The target is an MSP (major sperm protein) domain-containing protein from Ascarididae roundworms. The site spans several β-strands and a short loop, and the binder is an antibody Fv.

Target sequence: MPAAGGVSTHTLSNPSGVRLAFKVKSTNNNEYRLRPVYGFVEATGNSPLEITRSAGPPKNDKLVIQFKEAAADASDAAPLFKEGALLGELTLPLNAA

Starting heavy and light chains: VH: QVQLKESGPGLVAPSQSLSITCTVSGFPLSYASYNWIRQPPGKGLEWLGMIVYRDLTIYNSALKSRLSITKDNSKSQVFLKMNSLQTDDTARYYCARVDLKLILIFALDYWGQGTLVTVSA VL: DIQMTQTTSSLSASLGDRVTISCRASHDVYYLLNWYQQKPDGTLKLLIYYASILQSGVPSRFSGSGSGTDYSLTISNLEQEDVATYFCQQGLDLSITFGGGTKLEIK

This is the structural model for those sequences.
Amino acid sequence: MPAAGGVSTHTLSNPSGVRLAFKVKSTNNNEYRLRPVYGFVEATGNSPLEITRSAGPPKNDKLVIQFKEAAADASDAAPLFKEGALLGELTLPLNAA
Amino acid sequence: QVQLKESGPGLVAPSQSLSITCTVSGFPLSYASYNWIRQPPGKGLEWLGMIVYRDLTIYNSALKSRLSITKDNSKSQVFLKMNSLQTDDTARYYCARVDLKLILIFALDYWGQGTLVTVSA
Amino acid sequence: DIQMTQTTSSLSASLGDRVTISCRASHDVYYLLNWYQQKPDGTLKLLIYYASILQSGVPSRFSGSGSGTDYSLTISNLEQEDVATYFCQQGLDLSITFGGGTKLEIK
Repeated sequence: MPAAGGVSTHTLSNPSGVRLAFKVKSTNNNEYRLRPVYGFVEATGNSPLEITRSAGPPKNDKLVIQFKEAAADASDAAPLFKEGALLGELTLPLNAA
Repeated sequence: QVQLKESGPGLVAPSQSLSITCTVSGFPLSYASYNWIRQPPGKGLEWLGMIVYRDLTIYNSALKSRLSITKDNSKSQVFLKMNSLQTDDTARYYCARVDLKLILIFALDYWGQGTLVTVSA
Repeated sequence: DIQMTQTTSSLSASLGDRVTISCRASHDVYYLLNWYQQKPDGTLKLLIYYASILQSGVPSRFSGSGSGTDYSLTISNLEQEDVATYFCQQGLDLSITFGGGTKLEIK
């Protein structure tokens, strides 16, 4: 991610065979905007993730993606992350230079 | 300490079936997906299929009619069966793991050493 | 299927050199690009995942970069143990595919 700011497009791929709900967060919400913050990835699908950084000094931050199995009829991912066990968690470095 | 080891027949005649076992140690089977990949001599890597954490199977579409992947959690083993072998199925066959935390990026974080299968009359 | 192309099949370099191995996808893979090392005995290991993240236990002289359809693996300060074949792999499509491999030798 450039320190001058910008948008980078990422994708979450779901080869797990089950529908997943996800929650994305950063260690620096002042300089990073994440879209979406909550969402779903269908069993054989993928879901875009846009990361926008405001201009600022170079820093080393982290992006954390939490995910858990979602029922086929769930319409909102946010309540699923209020309690219960995660299926997994992926940490990605957000390095700005 | 995660280890995967393939065990197979070595030599198989054409039109027969292949059975390979992947024995997994160092973690429970249910916390990962298990993948089969092959490499013909002097060639690249070809993904064959996987069994995912809820026992669903996904196969390479070009080969799906000939493949079956199963597992036995109590023995920590994953099995590959391939039917109707031809000489161009000669390859080194690998099993490889995707840790559940890497499932969204499909990264094969541990590999077995592979077992050579030769299909010859 | 997404086709992965490594146009350089074989590469020779000297100890201490910086080496870059290229990988091109037929479609944007959105950083879902992993790199593997295959030693001469056939042993495979994950080096880089998600285009640029170094796997635990991999020396820091390895790095990954790229976006879209074009990705690279760089080895700085080449060592004898780096003699291997290097494969890229896309993780976007369920039917994952590998590049054809780049064999690295030390002259």

Numbering is sequential along each chain. Initially, heavy CDR-H2 meets the target's Pro15–Val18 loop and Glu69, while CDR-H3 reaches Ser13, Pro15, Phe67, Leu87 and Leu90. The light chain covers the target's Thr9–Ser13 stretch, Asn46, Leu92 and Pro93. All structures and binding outcomes here are computed, and none has been measured.

Round 1 makes heavy p.Leu100Phe and light p.Tyr50Pro, and predicted affinity goes down. Phe100 keeps leucine's contact with target Leu87. Pro50 lies against target Leu90 and Leu92 but gives up tyrosine's packing and hydrogen bond with His10. Heavy Leu104 also loses its backbone bond to target Ser13. These lost bonds are a plausible cost, and the starting design stays.

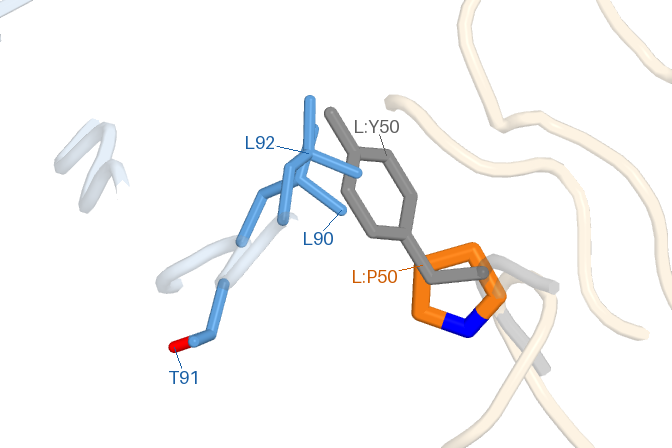
Light p.Tyr50Pro near target Leu90, Thr91 and Leu92, with the old binder overlaid on the new pose, the old side chain gray, the new orange and target residues blue. Dashes in these pictures mark polar contacts in a single prediction; the discussion ignores those that don't recur across predictions.

Round 2 pairs heavy p.Val52Ala with heavy p.Lys101Glu, which should come out level with the working design. Alanine still touches target Ser16, and position 101 only grazes the target with either charge. Heavy Tyr53 and Arg54 gain backbone bonds to Ser16, while light Leu92 loses its bond to target Ser13. Neither substitution is kept.

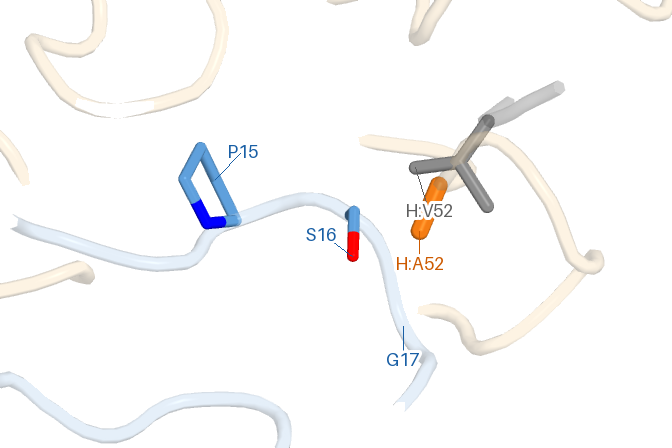
Heavy p.Val52Ala beside target Pro15, Ser16 and Gly17.

Following heavy p.Ile103Val and light p.Gly91Thr in round 3, modelled binding is essentially unaltered. The shorter Val103 retains target Ser16 and Phe67 but loses Pro15. Thr91 preserves the bond to target Ser13, which uses the binder's backbone and so needs no particular side chain. The working design stands.

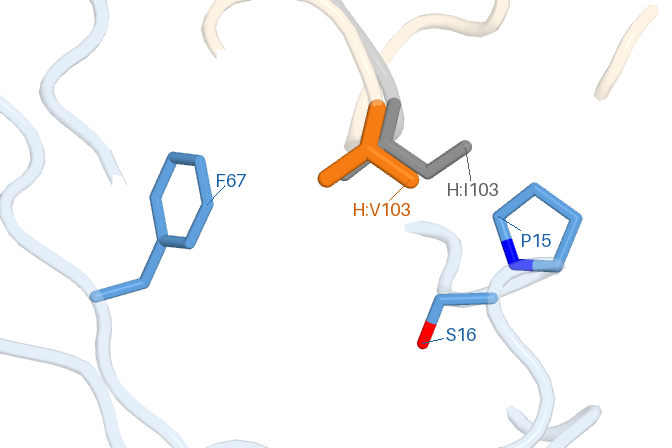
Heavy p.Ile103Val with target Pro15, Ser16 and Phe67.

In round 4, heavy p.Phe106Asn with light p.Ile53Val yields a binder predicted to be tighter. Asn106 touches target Pro15 as phenylalanine did, and Val53 keeps Pro93 while releasing target Leu92. Heavy Val52 now reaches Pro15, and heavy Tyr53 forms a backbone bond with target Gly17. Less bulk may let CDR-H2 settle against the loop, though neither substitution is isolated. Both enter the working design.

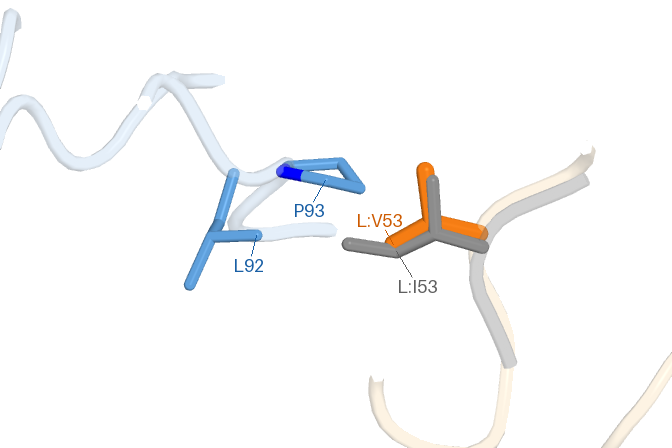
Light p.Ile53Val next to target Leu92 and Pro93.

Round 5 introduces heavy p.Leu102Pro and p.Ile103Met, producing a large loss in computed binding. Position 102 makes little contact before or after. Met103, however, abandons isoleucine's contacts with target Pro15, Ser16 and Phe67, and heavy Tyr53 loses its Gly17 bond. Proline restricts the backbone and may reshape CDR-H3, so methionine need not be the cause. Both are dropped.

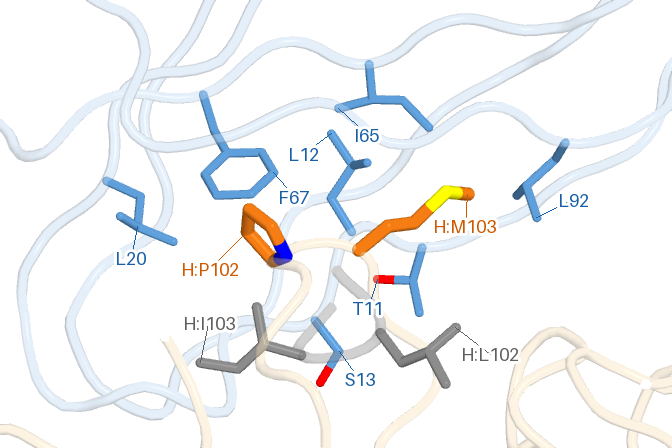
Heavy p.Ile103Met and p.Leu102Pro with target Thr11, Leu12, Ser13, Leu20, Ile65, Phe67 and Leu92, the old binder overlaid on the new pose.

When round 6 puts in heavy p.Asn106Tyr and light p.Leu92Phe, expected affinity falls. Tyr106 touches target Pro15 just as asparagine does. Phe92 keeps target Thr11 and adds Asn46, its backbone bond moving from Ser13 to Asn46. The extra aromatic bulk may fit poorly, and the pair is discarded.

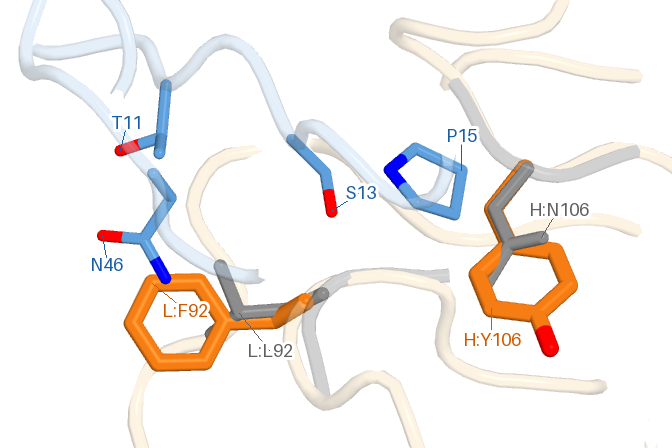
Light p.Leu92Phe and heavy p.Asn106Tyr among target Thr11, Ser13, Pro15 and Asn46.

Under round 7's heavy p.Asn106Arg and light p.Tyr30Val, predicted affinity goes down. Arg106 keeps target Pro15 and adds a hydrogen bond to Ser13, while Val30 holds His10 and Thr11 but loses Thr9. Confining a long, charged side chain may cost more than its new bond repays. Neither is retained.

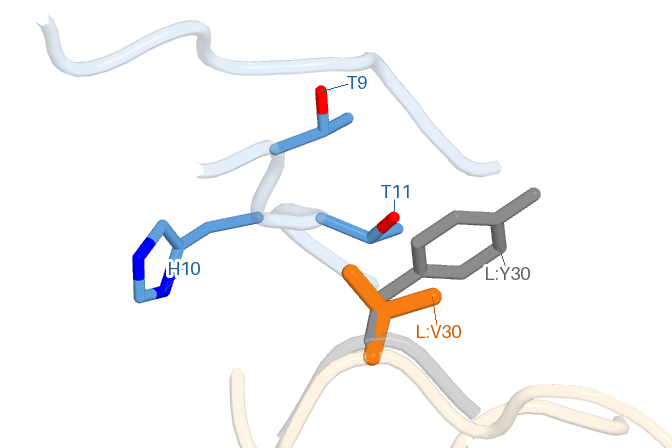
Light p.Tyr30Val along target Thr9, His10 and Thr11.

Round 8 combines heavy p.Val52Ala with light p.Tyr30Gly and should come out ahead of the working design. Ala52 eases away from target Pro15 and Ser16, while heavy Met50 and Leu56 pick up those contacts. Gly30 trades tyrosine's packing along target Thr9–Thr11 for a backbone-to-backbone bond with Thr11. Glycine's small size and flexibility probably permit this close approach. Ala52 was part of a neutral pair earlier, which points toward glycine without isolating it. Both are carried forward.

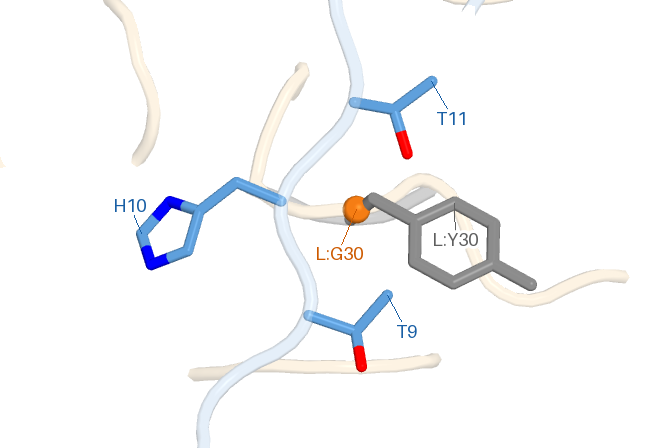
Light p.Tyr30Gly along target Thr9, His10 and Thr11.

Following heavy p.Ile103Thr and light p.Tyr50Asp in round 9, modelled binding is sharply reduced. Thr103 touches target Pro15 and Ser16 but loses Phe67. Asp50 keeps target Leu92 but forfeits the packing and hydrogen bond with His10. Both put polar groups beside hydrophobic surface, a likely penalty, and replacing light Tyr50 again accompanies a setback. The pair is rejected.

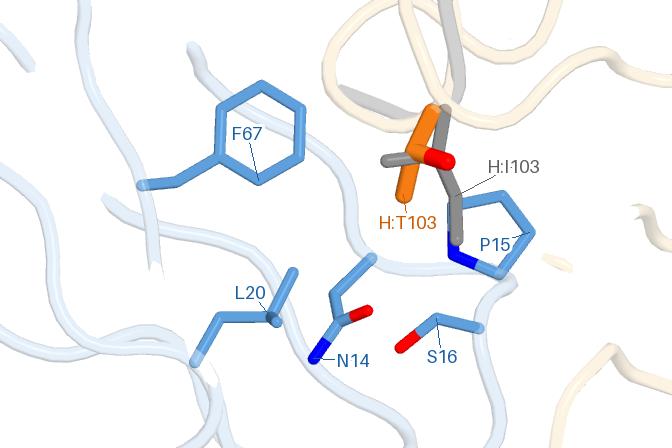
Heavy p.Ile103Thr with target Asn14, Pro15, Ser16, Leu20 and Phe67.

In round 10, heavy p.Tyr53Lys with heavy p.Ile103Leu yields a binder predicted to match the working design. Lys53 keeps target Val18 and moves its backbone bond from Gly17 to Ser16, but leaves Glu69 and Leu87. Heavy Tyr31 steps in, contacting Leu87 and hydrogen-bonding to Glu69, which may compensate. Leu103 exchanges target Phe67 for Ser16, so losing Phe67 here is not necessarily costly. Nothing is carried forward.

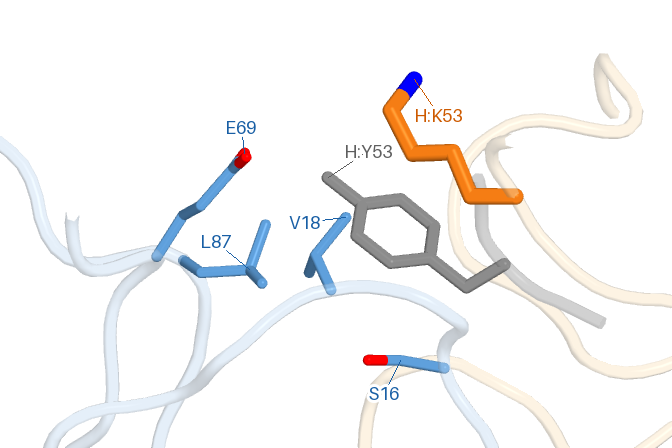
Heavy p.Tyr53Lys with target Ser16, Val18, Glu69 and Leu87.

Round 11 introduces heavy p.Leu104Val and light p.Gly30Phe, producing a loss in computed binding. Val104 retains target Phe67 and the Ser13 backbone bond, and adds Leu12. Phe30 restores aromatic packing along target Thr9–Thr11 but removes the backbone bond to Thr11. That bond appears to be worth more than the ring, consistent with round 8. The working design is unchanged.

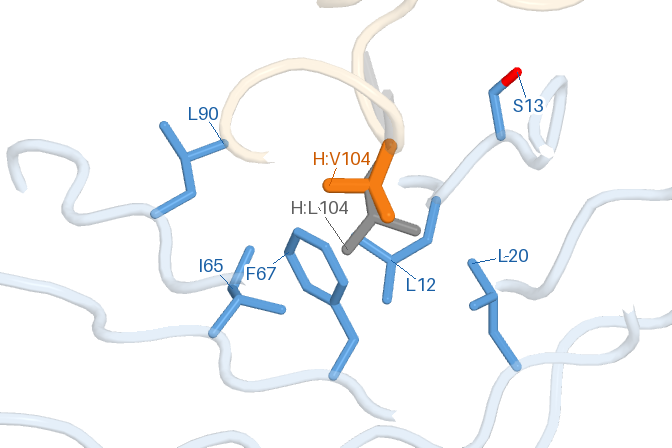
Heavy p.Leu104Val among target Leu12, Ser13, Leu20, Ile65, Phe67 and Leu90.

When round 12 puts in heavy p.Ser33Pro and light p.Leu92Asn, expected affinity holds. Pro33 meets target Pro15 more fully than serine does. Asn92 gives up packing with target Thr11 and Asn46, and its backbone bond moves from Ser13 to Asn46. Heavy Tyr53 loses Glu69, while heavy Ile105 gains target Leu90. Gains and losses may cancel, and neither substitution is adopted.

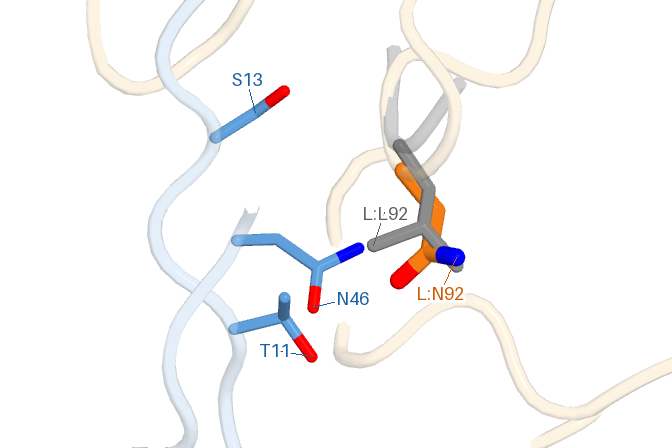
Light p.Leu92Asn near target Thr11, Ser13 and Asn46.

Under round 13's heavy p.Tyr53Lys and p.Lys101Glu, predicted affinity holds steady. Lys53 again bonds to the backbone of target Ser16, and heavy Tyr31 again takes over Glu69 and Leu87. Position 101 remains peripheral, which probably explains why reversing its charge is tolerated. The working design stays.

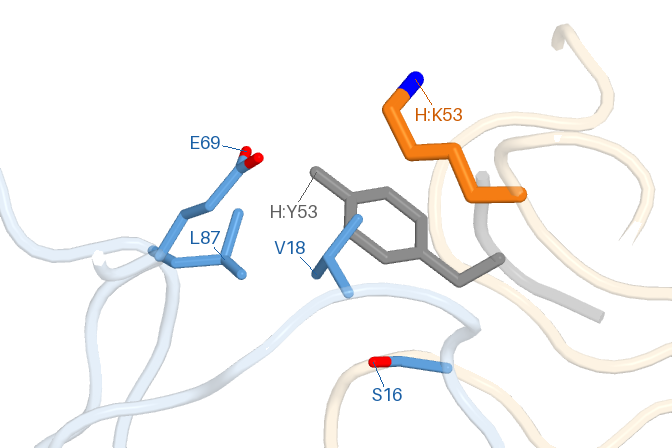
Heavy p.Tyr53Lys beside target Ser16, Val18, Glu69 and Leu87.

Round 14 pairs heavy p.Tyr53Pro with heavy p.Lys101Met and should come out behind the working design. Met101 gains a contact with target Gly88. Pro53 touches only Ser16, losing tyrosine's backbone bond to Gly17 and its hold on Val18, Glu69 and Leu87. Proline has no backbone NH to donate, and heavy Tyr31 does not fill in this time, which may explain the contrast with lysine. Both are set aside.

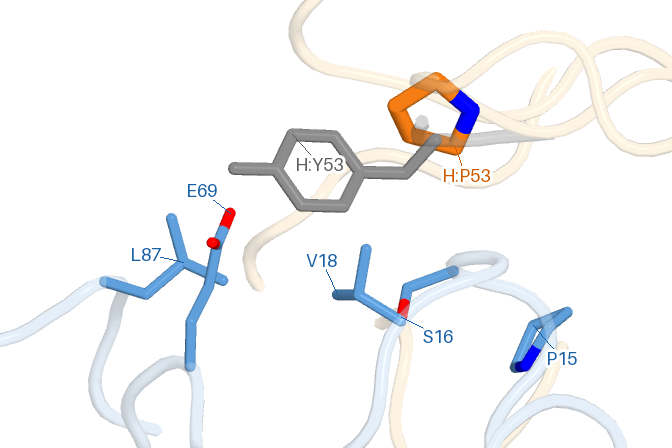
Heavy p.Tyr53Pro with target Pro15, Ser16, Val18, Glu69 and Leu87.

Following heavy p.Ser33Phe and p.Leu102Val in round 15, modelled binding is reduced. Phe33 and Val102 turn marginal contacts with target Pro15 and Leu90, respectively, into closer packing, while heavy Arg54 loses target Gly17. These mostly added contacts do not explain the decline. Neither substitution is kept.

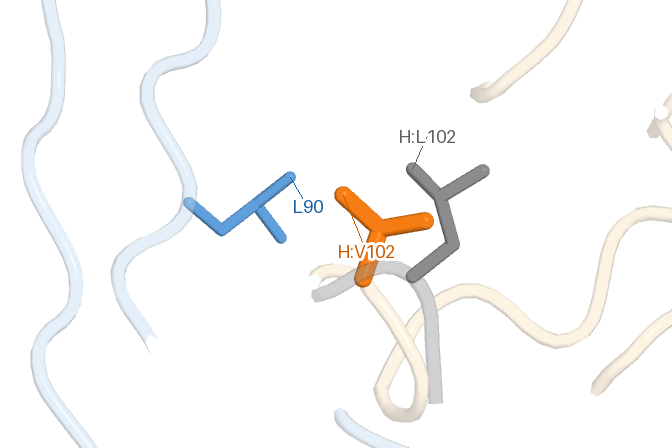
Heavy p.Leu102Val next to target Leu90.

In round 16, heavy p.Tyr53Lys with heavy p.Ile105Thr yields a binder predicted to be tighter. Lys53 repeats its backbone bond to target Ser16, with heavy Tyr31 covering Val18, Glu69 and Leu87. Thr105 rests against target Leu90, which isoleucine only brushed. Lys53 appeared in neutral pairs before, so the smaller, still branched threonine is the likelier contributor, though it is never tried alone. Both are adopted.

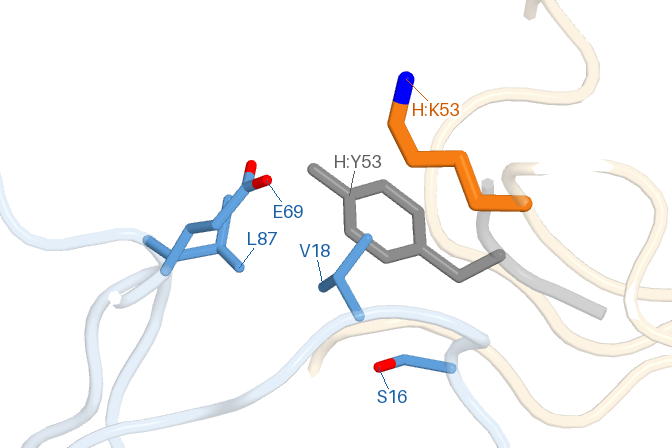
Heavy p.Tyr53Lys near target Ser16, Val18, Glu69 and Leu87.

This design is the best overall, with a confidently modelled interface and predicted binding far better than the start. It carries heavy p.Val52Ala, p.Tyr53Lys, p.Ile105Thr and p.Phe106Asn, and light p.Tyr30Gly and p.Ile53Val.

Its sequences are: VH: QVQLKESGPGLVAPSQSLSITCTVSGFPLSYASYNWIRQPPGKGLEWLGMIAKRDLTIYNSALKSRLSITKDNSKSQVFLKMNSLQTDDTARYYCARVDLKLILTNALDYWGQGTLVTVSA VL: DIQMTQTTSSLSASLGDRVTISCRASHDVGYLLNWYQQKPDGTLKLLIYYASVLQSGVPSRFSGSGSGTDYSLTISNLEQEDVATYFCQQGLDLSITFGGGTKLEIK

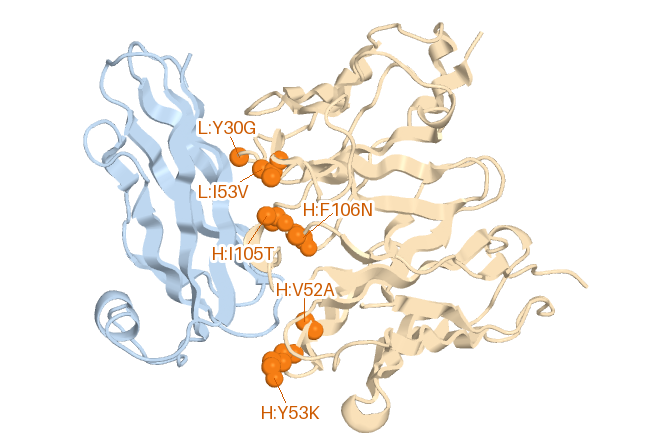
The whole final complex, with the target pale blue, the binder pale orange and side chains that differ from the start as orange spheres.

For this target, the predictions favor close backbone contact over added bulk. Light Gly30, heavy Leu104 and heavy Lys53 bond backbone to backbone with target Thr11, Ser13 and Ser16, respectively. Target Pro15, Phe67, Leu87 and Leu90 are served by aliphatic side chains at heavy 100, 103 and 104, with valine or leucine tolerated at 103. Target His10 and Leu92 appear to want light Tyr50. Target Glu69 takes a salt bridge from heavy Arg54 and a hydrogen bond from a tyrosine, at heavy 31 or 53.

Compact residues are favored at heavy 52, 105 and 106 and light 53, while heavy 101 accepts either charge. Because substitutions come in pairs, the cautions are inferences: avoid proline at heavy 53 or 102, methionine or threonine at heavy 103, replacing light Tyr50, and large side chains at heavy 33, heavy 106 or light 30.